The target is a HEAT repeat-containing protein from Halobacteria, possibly just one domain of it: MPQSWDEFRDDIASGDAERVNPVIEEISAWDIDERVRSFEDLFDGLTTLYGASEDGYVRQSCVRVASELAPGLAAAVNLQDEQTASPDRETVVDQTDALCGFFLEAVTDEDGRVRQSAKQGLQDVFRTYDTLDERDTIEAVRAELDEMATRYDGKRREHLEEARRTANASLDSPLTRMVQDVAEQLDK

The starting design is a 64-residue minibinder with three helices: MNYFEDLYRRALRRAGGDRREAARLAVAAFVNLEYDKFRKAKRRGEIEDDEEIDVEEKLRRYLR

Structure prediction before any mutation:
Amino acid sequence: MPQSWDEFRDDIASGDAERVNPVIEEISAWDIDERVRSFEDLFDGLTTLYGASEDGYVRQSCVRVASELAPGLAAAVNLQDEQTASPDRETVVDQTDALCGFFLEAVTDEDGRVRQSAKQGLQDVFRTYDTLDERDTIEAVRAELDEMATRYDGKRREHLEEARRTANASLDSPLTRMVQDVAEQLDK
Amino acid sequence: MNYFEDLYRRALRRAGGDRREAARLAVAAFVNLEYDKFRKAKRRGEIEDDEEIDVEEKLRRYLR
Repeated sequence: MPQSWDEFRDDIASGDAERVNPVIEEISAWDIDERVRSFEDLFDGLTTLYGASEDGYVRQSCVRVASELAPGLAAAVNLQDEQTASPDRETVVDQTDALCGFFLEAVTDEDGRVRQSAKQGLQDVFRTYDTLDERDTIEAVRAELDEMATRYDGKRREHLEEARRTANASLDSPLTRMVQDVAEQLDK
Repeated sequence: MNYFEDLYRRALRRAGGDRREAARLAVAAFVNLEYDKFRKAKRRGEIEDDEEIDVEEKLRRYLR
């Protein structure tokens, strides 16, 4: 059944990997229905805890848990399990947009661990947008990352440029080449 | 039937027989599933933190 923020809050806020990692493992096993239904309550909790926490590890944990709410991973699981109903596409896009905004904030965090996790979260977001054929959105986020990078130096700028390169990779697409290879081989 | 061929067959049903769309769906599913396995392995300490994954090469092995 769907879990509430109250169930996970203390473990995520603990600063203790032995308490946070089991939460991530539990959520990683959820199907897309569970993620979609639980998203609003968990996302509100995670973003609130992120904004309130002076501890970079706790902020990183918020980002790591939010990444497990990414519907693109669950959509891939749905393709494997034909009995699971697909969620409404608009709902998945809206939740992906919310994650994107959060990770764009976190990629400028003062703590390098938070920035690295946010960059990885943006990879998940781009994969989700690509799965949904929302490529214009990836282009818009790339442009935003470019603009953000002009405002920072050092490691923050480096992580923004890495995130921008991930968006470029999605748009220039090893997936496009892989798709062409698959289509050609399986058409024979 | 290998793992990727099963994904593709499922994708064909979802795509109504459109092979280009099915290929796109199956590749996207494969990539997402492989990255999910990779992240889980790192979290569990089964691979090094700096290890990288080559999903394109993994796919090619199924297409041979």

The binder's second helix runs across a site with varied chemistry. At one end is a nonpolar patch formed by the target's L175, M178, V179 and V182, with D187 nearby. At the other are the target's acidic E25, E68 and D124. The binder's first helix reaches the target loop around L79 and Q80, while its third lies against the target's M178 and V182. All structures and binding effects here are computed estimates that only experiments could confirm.

## Variant 1: R24E+E56D

R24E+E56D is probably a wash against the starting design, our current lead. In helix 2, E24 still touches the target's V179 but loses arginine's hydrogen bond to the target's T131 backbone. In helix 3, the shorter D56 gives up a salt bridge to the target's R177. Neither polar link seems essential.

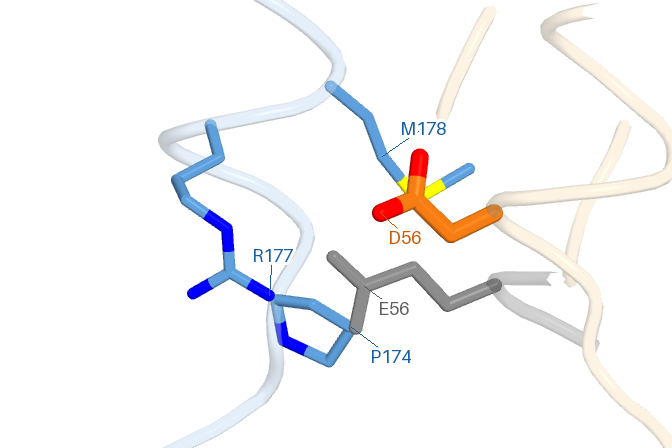
E56D near the target's P174, R177 and M178, with the old side chain gray, the new one orange and target residues blue. Only one of the repeated predictions is pictured each time, with dashes for its possible hydrogen bonds; the description keeps to bonds found in a majority of the models.

## Variant 2: R14F+A23P

The binder takes on R14F+A23P, with no net effect on predicted binding. F14, in helix 1, stays against the target's L79 but cannot make arginine's hydrogen bond to the N78 backbone. P23, in helix 2, extends alanine's contact from the target's V182 to A183. The small loss and gain may cancel.

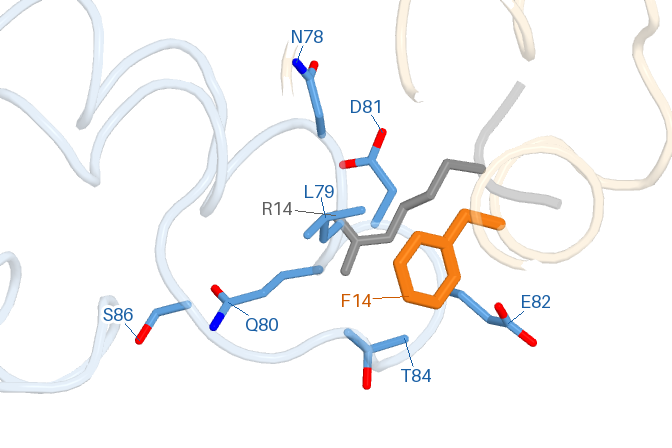
R14F beside the target's loop from N78 to E82.

## Variant 3: L25I+L33Y

With L25I+L33Y in helix 2, the modelled interface is about as good as the current lead's. I25 settles against the target's L79, which leucine only grazed, while Y33 loses leucine's contact with the target's Q80. This looks like one modest contact traded for another.

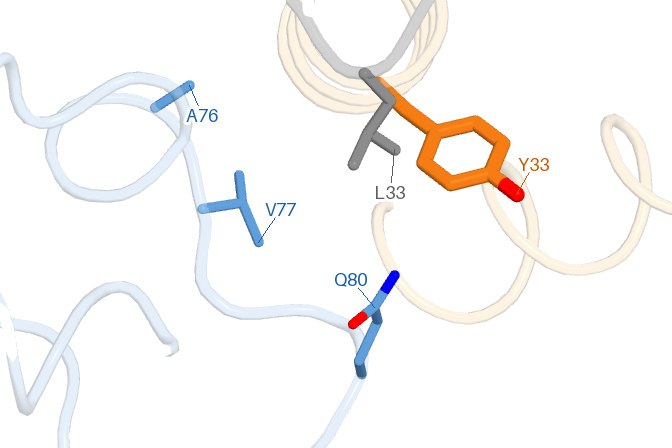
L33Y near the target's A76, V77 and Q80.

## Variant 4: A11E+R43N

Given A11E+R43N, the complex is predicted to be less stable. No reliable binding pose emerges, so only the old contacts can guide us. A11, in helix 1, brushed the target's L79. R43, in helix 2, lay against the target's I24 and formed salt bridges with E25 and E68. A short, neutral asparagine cannot replace those bridges, though the new charge at 11 could also be responsible.

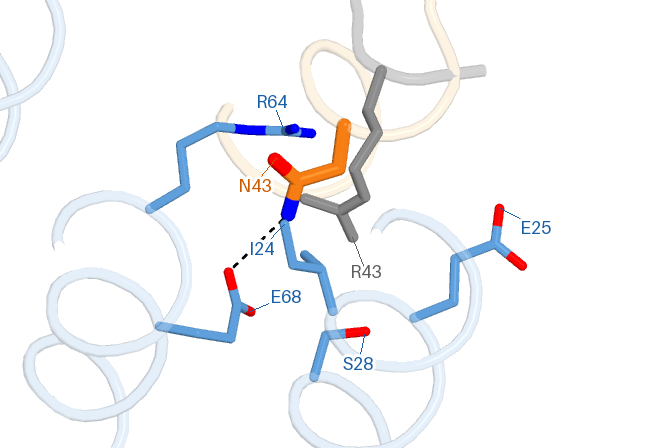
R43N with the target's I24, E25, S28 and E68.

## Variant 5: F4N+N32F

F4N+N32F leaves the binder's predicted hold looser, and its placement on the target is again uncertain. F4, in helix 1, had covered the target's V182, while N32, in helix 2, touched the target's R127 and hydrogen-bonded to T131. Removing a nonpolar ring from the first spot or crowding one into the second could each do harm.

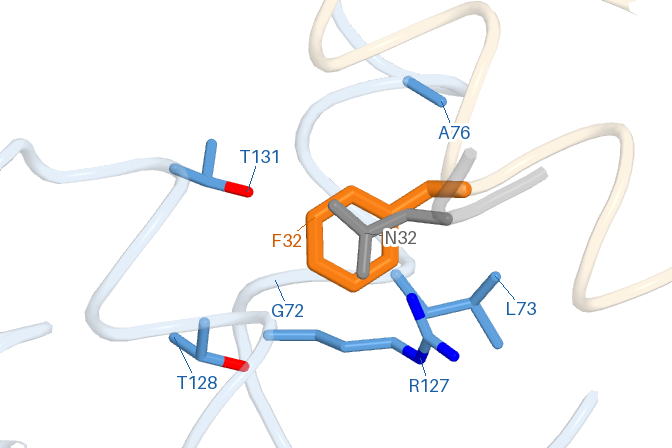
N32F among the target's L73, R127 and T131.

## Variant 6: R24V+N32E

Built into the current lead, R24V+N32E preserves predicted binding. V24 keeps contact with the target's V179 but drops the backbone hydrogen bond to T131. E32 exchanges its own T131 bond for a salt bridge to the target's R127 and contacts with G72 and L73. Meanwhile, the binder's R39 loses its bridge to the target's E68, perhaps offsetting any gain.

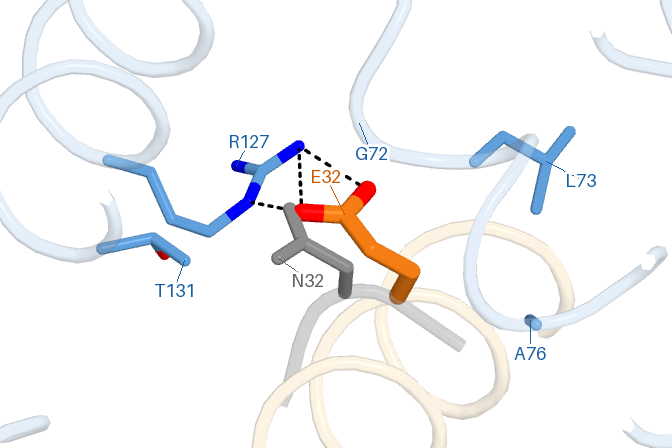
N32E beside the target's G72, L73, R127 and T131.

## Variant 7: R19H+L25F

R19H+L25F, both in helix 2, probably makes little difference. Shorter and mostly uncharged, H19 scarcely reaches the target's D187, which arginine held in a salt bridge. The larger F25 finds the target's N78, possibly compensating.

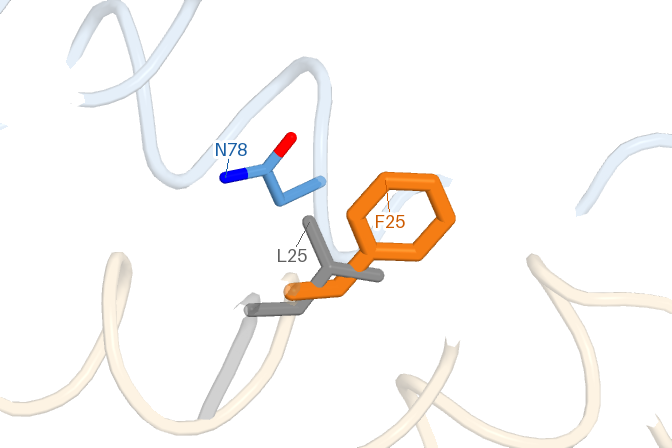
L25F next to the target's N78.

## Variant 8: Y8N+A23H

The binder takes on Y8N+A23H, and predicted binding improves greatly. N8, in helix 1, touches the target's L186 as tyrosine did. H23 keeps alanine's contact with the target's V182, adds A183 and D187, and hydrogen-bonds to D187. A ring with polar nitrogens suits this border between nonpolar and acidic surface, making histidine the likelier contributor, although the mutations are not separated. Both are carried forward in the new lead.

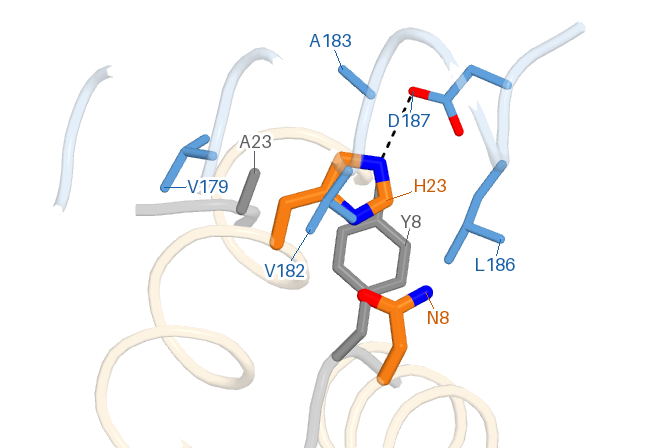
A23H and Y8N around the target's V182, A183, L186 and D187.

## Variant 9: R19P+V31L

With R19P+V31L in helix 2, the modelled interface is worse than the current lead's. Proline removes the salt bridge to the target's D187. V31 had nestled among the target's R127, L175 and M178, yet the larger leucine only skims L175. Since R19H gave up the same bridge without a net penalty, the poorer fit at 31 or proline's backbone constraints seem likelier causes.

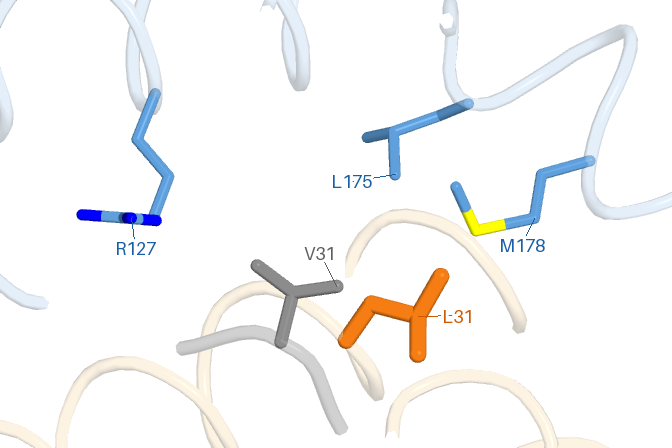
V31L near the target's R127, L175 and M178.

## Variant 10: R43S+L63Y

Given R43S+L63Y, the complex is expected to be much less stable. Serine loses all of R43's contacts, including the bridges to the target's E25 and E68. Y63, in helix 3, keeps the target's V182 and Q185 but loses D181. Both replacements of R43 accompany a decline, suggesting that this acidic patch needs a long, positive side chain.

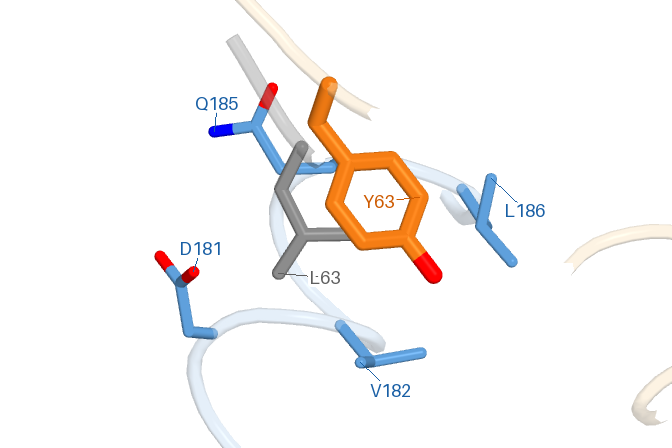
L63Y alongside the target's D181, V182 and Q185.

## Variant 11: R10Y+A29R

R10Y+A29R loosens the binder's predicted grip. Y10, in helix 1, hydrogen-bonds to the backbone of the target's L79 and Q80, which arginine only brushes in the current lead. R29, in helix 2, adds the target's A76 and Q80 to alanine's contact with L79. Although the binder's V31 and L33 each lose a partner, the contacts do not readily explain the decline.

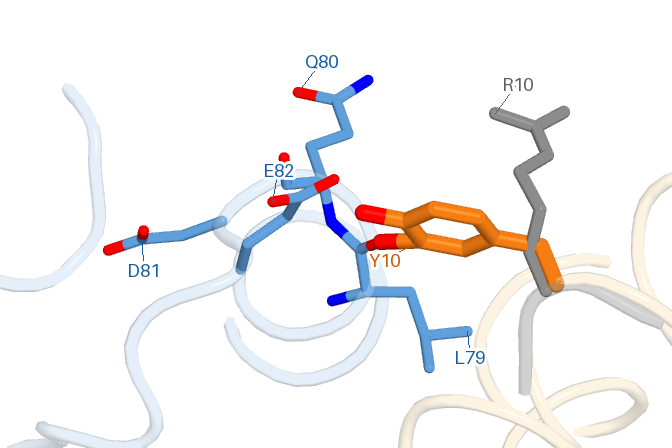
R10Y by the target's L79, Q80, D81 and E82.

## Variant 12: A29M+Y35D

Built into helix 2 of the current lead, A29M+Y35D sharply weakens predicted binding. M29 touches the target's N78 as well as L79. D35 abandons tyrosine's packing against the target's R127 and puts a negative charge near D124. Repulsion is a plausible cause, but both larger residues tried at 29 come with losses, so crowding may matter too.

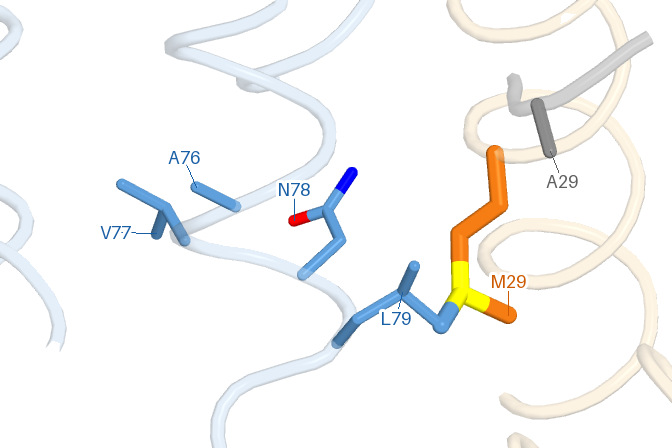
A29M near the target's A76, V77, N78 and L79.

## Variant 13: N8P+L33G

N8P+L33G is probably a severe impairment. P8 loses the target's L186, G33 loses the target's V77, and the binder's H23 no longer bonds to the target's D187. Proline and glycine both tend to destabilize helices. Because L33Y shed its contact without a net cost, a disturbed binder shape may matter more than the missing packing.

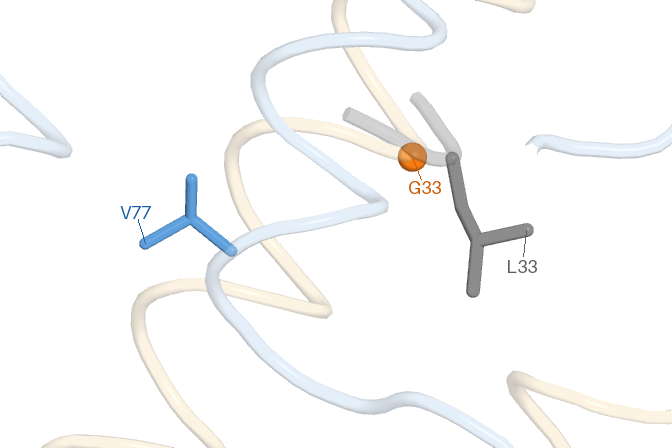
L33G opposite the target's V77.

## Variant 14: H23A+F38H

The binder takes on H23A+F38H, and predicted binding falls steeply. Alanine retains the target's V182 and A183 but cannot hydrogen-bond to D187. Position 38, also in helix 2, has no lasting target contact with either side chain. This strengthens the case for H23, though F38H could be harming the binder's own fold.

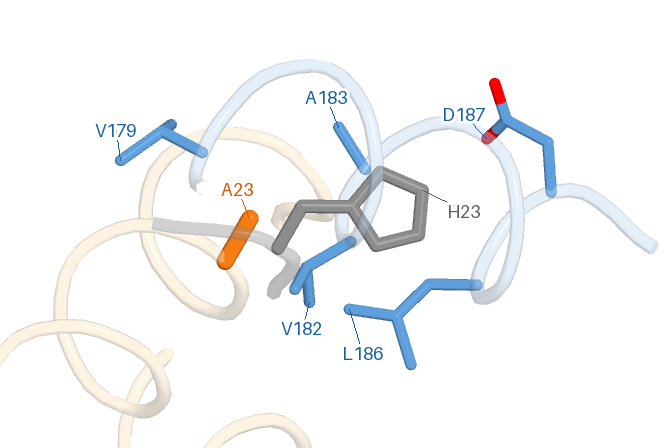
H23A facing the target's V182, A183, L186 and D187.

## Variant 15: R14K+N32E

With R14K+N32E, the modelled interface is far better than the current lead's. K14 shifts its backbone partner from the target's N78 to V77 and lies along N78, L79 and Q80. E32 leaves the target's L73 and A76 to hydrogen-bond with the backbone of G72 and A75, touching A74, A75 and T131. The binder's R10 also gains a backbone bond to the target's Q80 and a salt bridge to D81.

N32E brought no net gain alongside R24V, so its value may depend on its surroundings, or lysine may supply the benefit. Both mutations join the current lead.

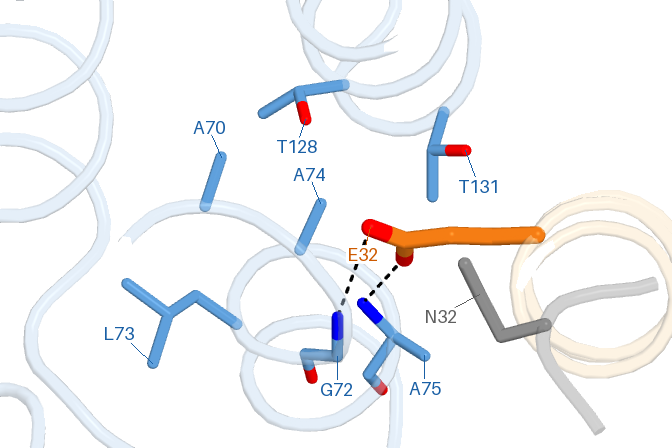
N32E among the target's G72, A74, A75 and T131.

## Variant 16: D36T+E56Q

Given D36T+E56Q, the complex is expected to be about as stable as before. T36, in helix 2, makes fuller contact with the target's P71. Neutral Q56 loses the salt bridge to the target's R177 but also escapes the like charge of D181, which may balance out. The current lead stays.

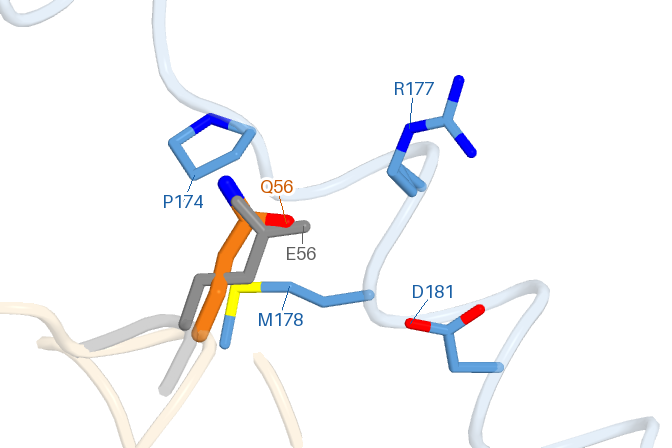
E56Q near the target's P174, R177, M178 and D181.

## Variant 17: N8S+L25E

N8S+L25E leaves the predicted hold much looser. Serine, like asparagine in the current lead, hardly reaches the target's L186. E25 moves from the target's N78 to L79, losing a backbone hydrogen bond, and the binder's R10 loses its links to the target's Q80 and D81. Isoleucine and phenylalanine were tolerated at 25 earlier, so a charge here may unsettle the loop contacts.

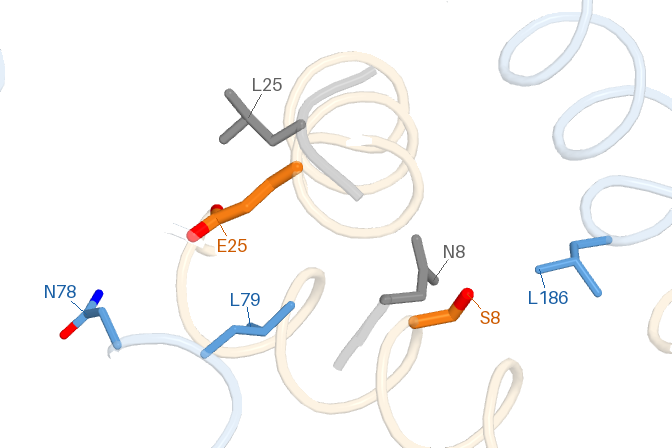
L25E and N8S with the target's N78, L79 and L186.

## Variant 18: K14S+R61E

Built into the current lead, K14S+R61E greatly weakens predicted binding. Serine hydrogen-bonds to the target's N78 backbone but is too short to reproduce lysine's packing along the loop. The binder's R10 and R13 lose loop contacts too. Position 61, in helix 3, has no stable target contact either way, which points toward K14S, although the charge reversal could act indirectly.

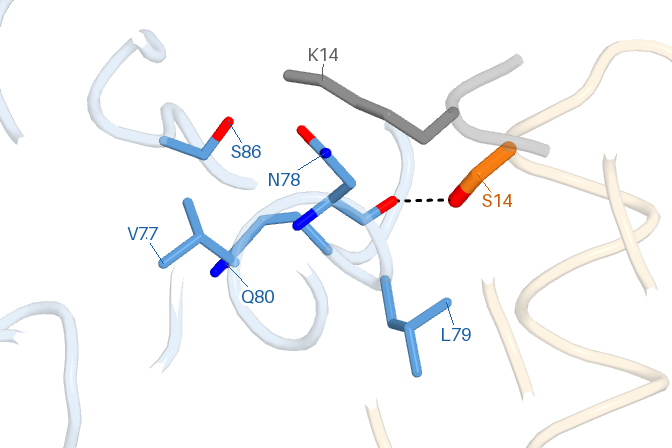
K14S beside the target's V77, N78, L79 and Q80.

## The resulting design

The best design is variant 15, carrying Y8N+R14K+A23H+N32E. It has a confidently modelled interface and is predicted to bind far better than the start: MNYFEDLNRRALRKAGGDRREAHRLAVAAFVELEYDKFRKAKRRGEIEDDEEIDVEEKLRRYLR

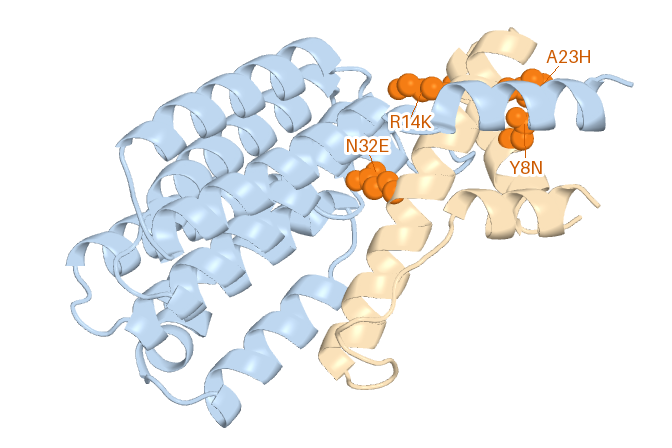
The final complex, with the target pale blue, the binder pale orange and side chains changed from the start shown as orange spheres.

## What this target wants

The predictions favor nonpolar side chains over the target's L175-to-V182 patch, supplied by the binder's F4, V27, V31, L59 and L63, with H23 at the edge bonding to the target's D187. They favor long, positive residues facing the target's E25, E68 and D124, especially the binder's R43, supported by R39 and R44. Along the target's G72-to-E82 stretch, they favor the binder's R10, R13, K14 and E32, whose length and polarity allow backbone hydrogen bonds or salt bridges.

Binder positions 24 and 56 appear flexible in what they accept. Since every mutation came paired, the warnings are inferences: avoid short residues at 14 and 43, extra bulk at 29 and 31, negative charge at 25 and 35, and proline at 8 or glycine at 33.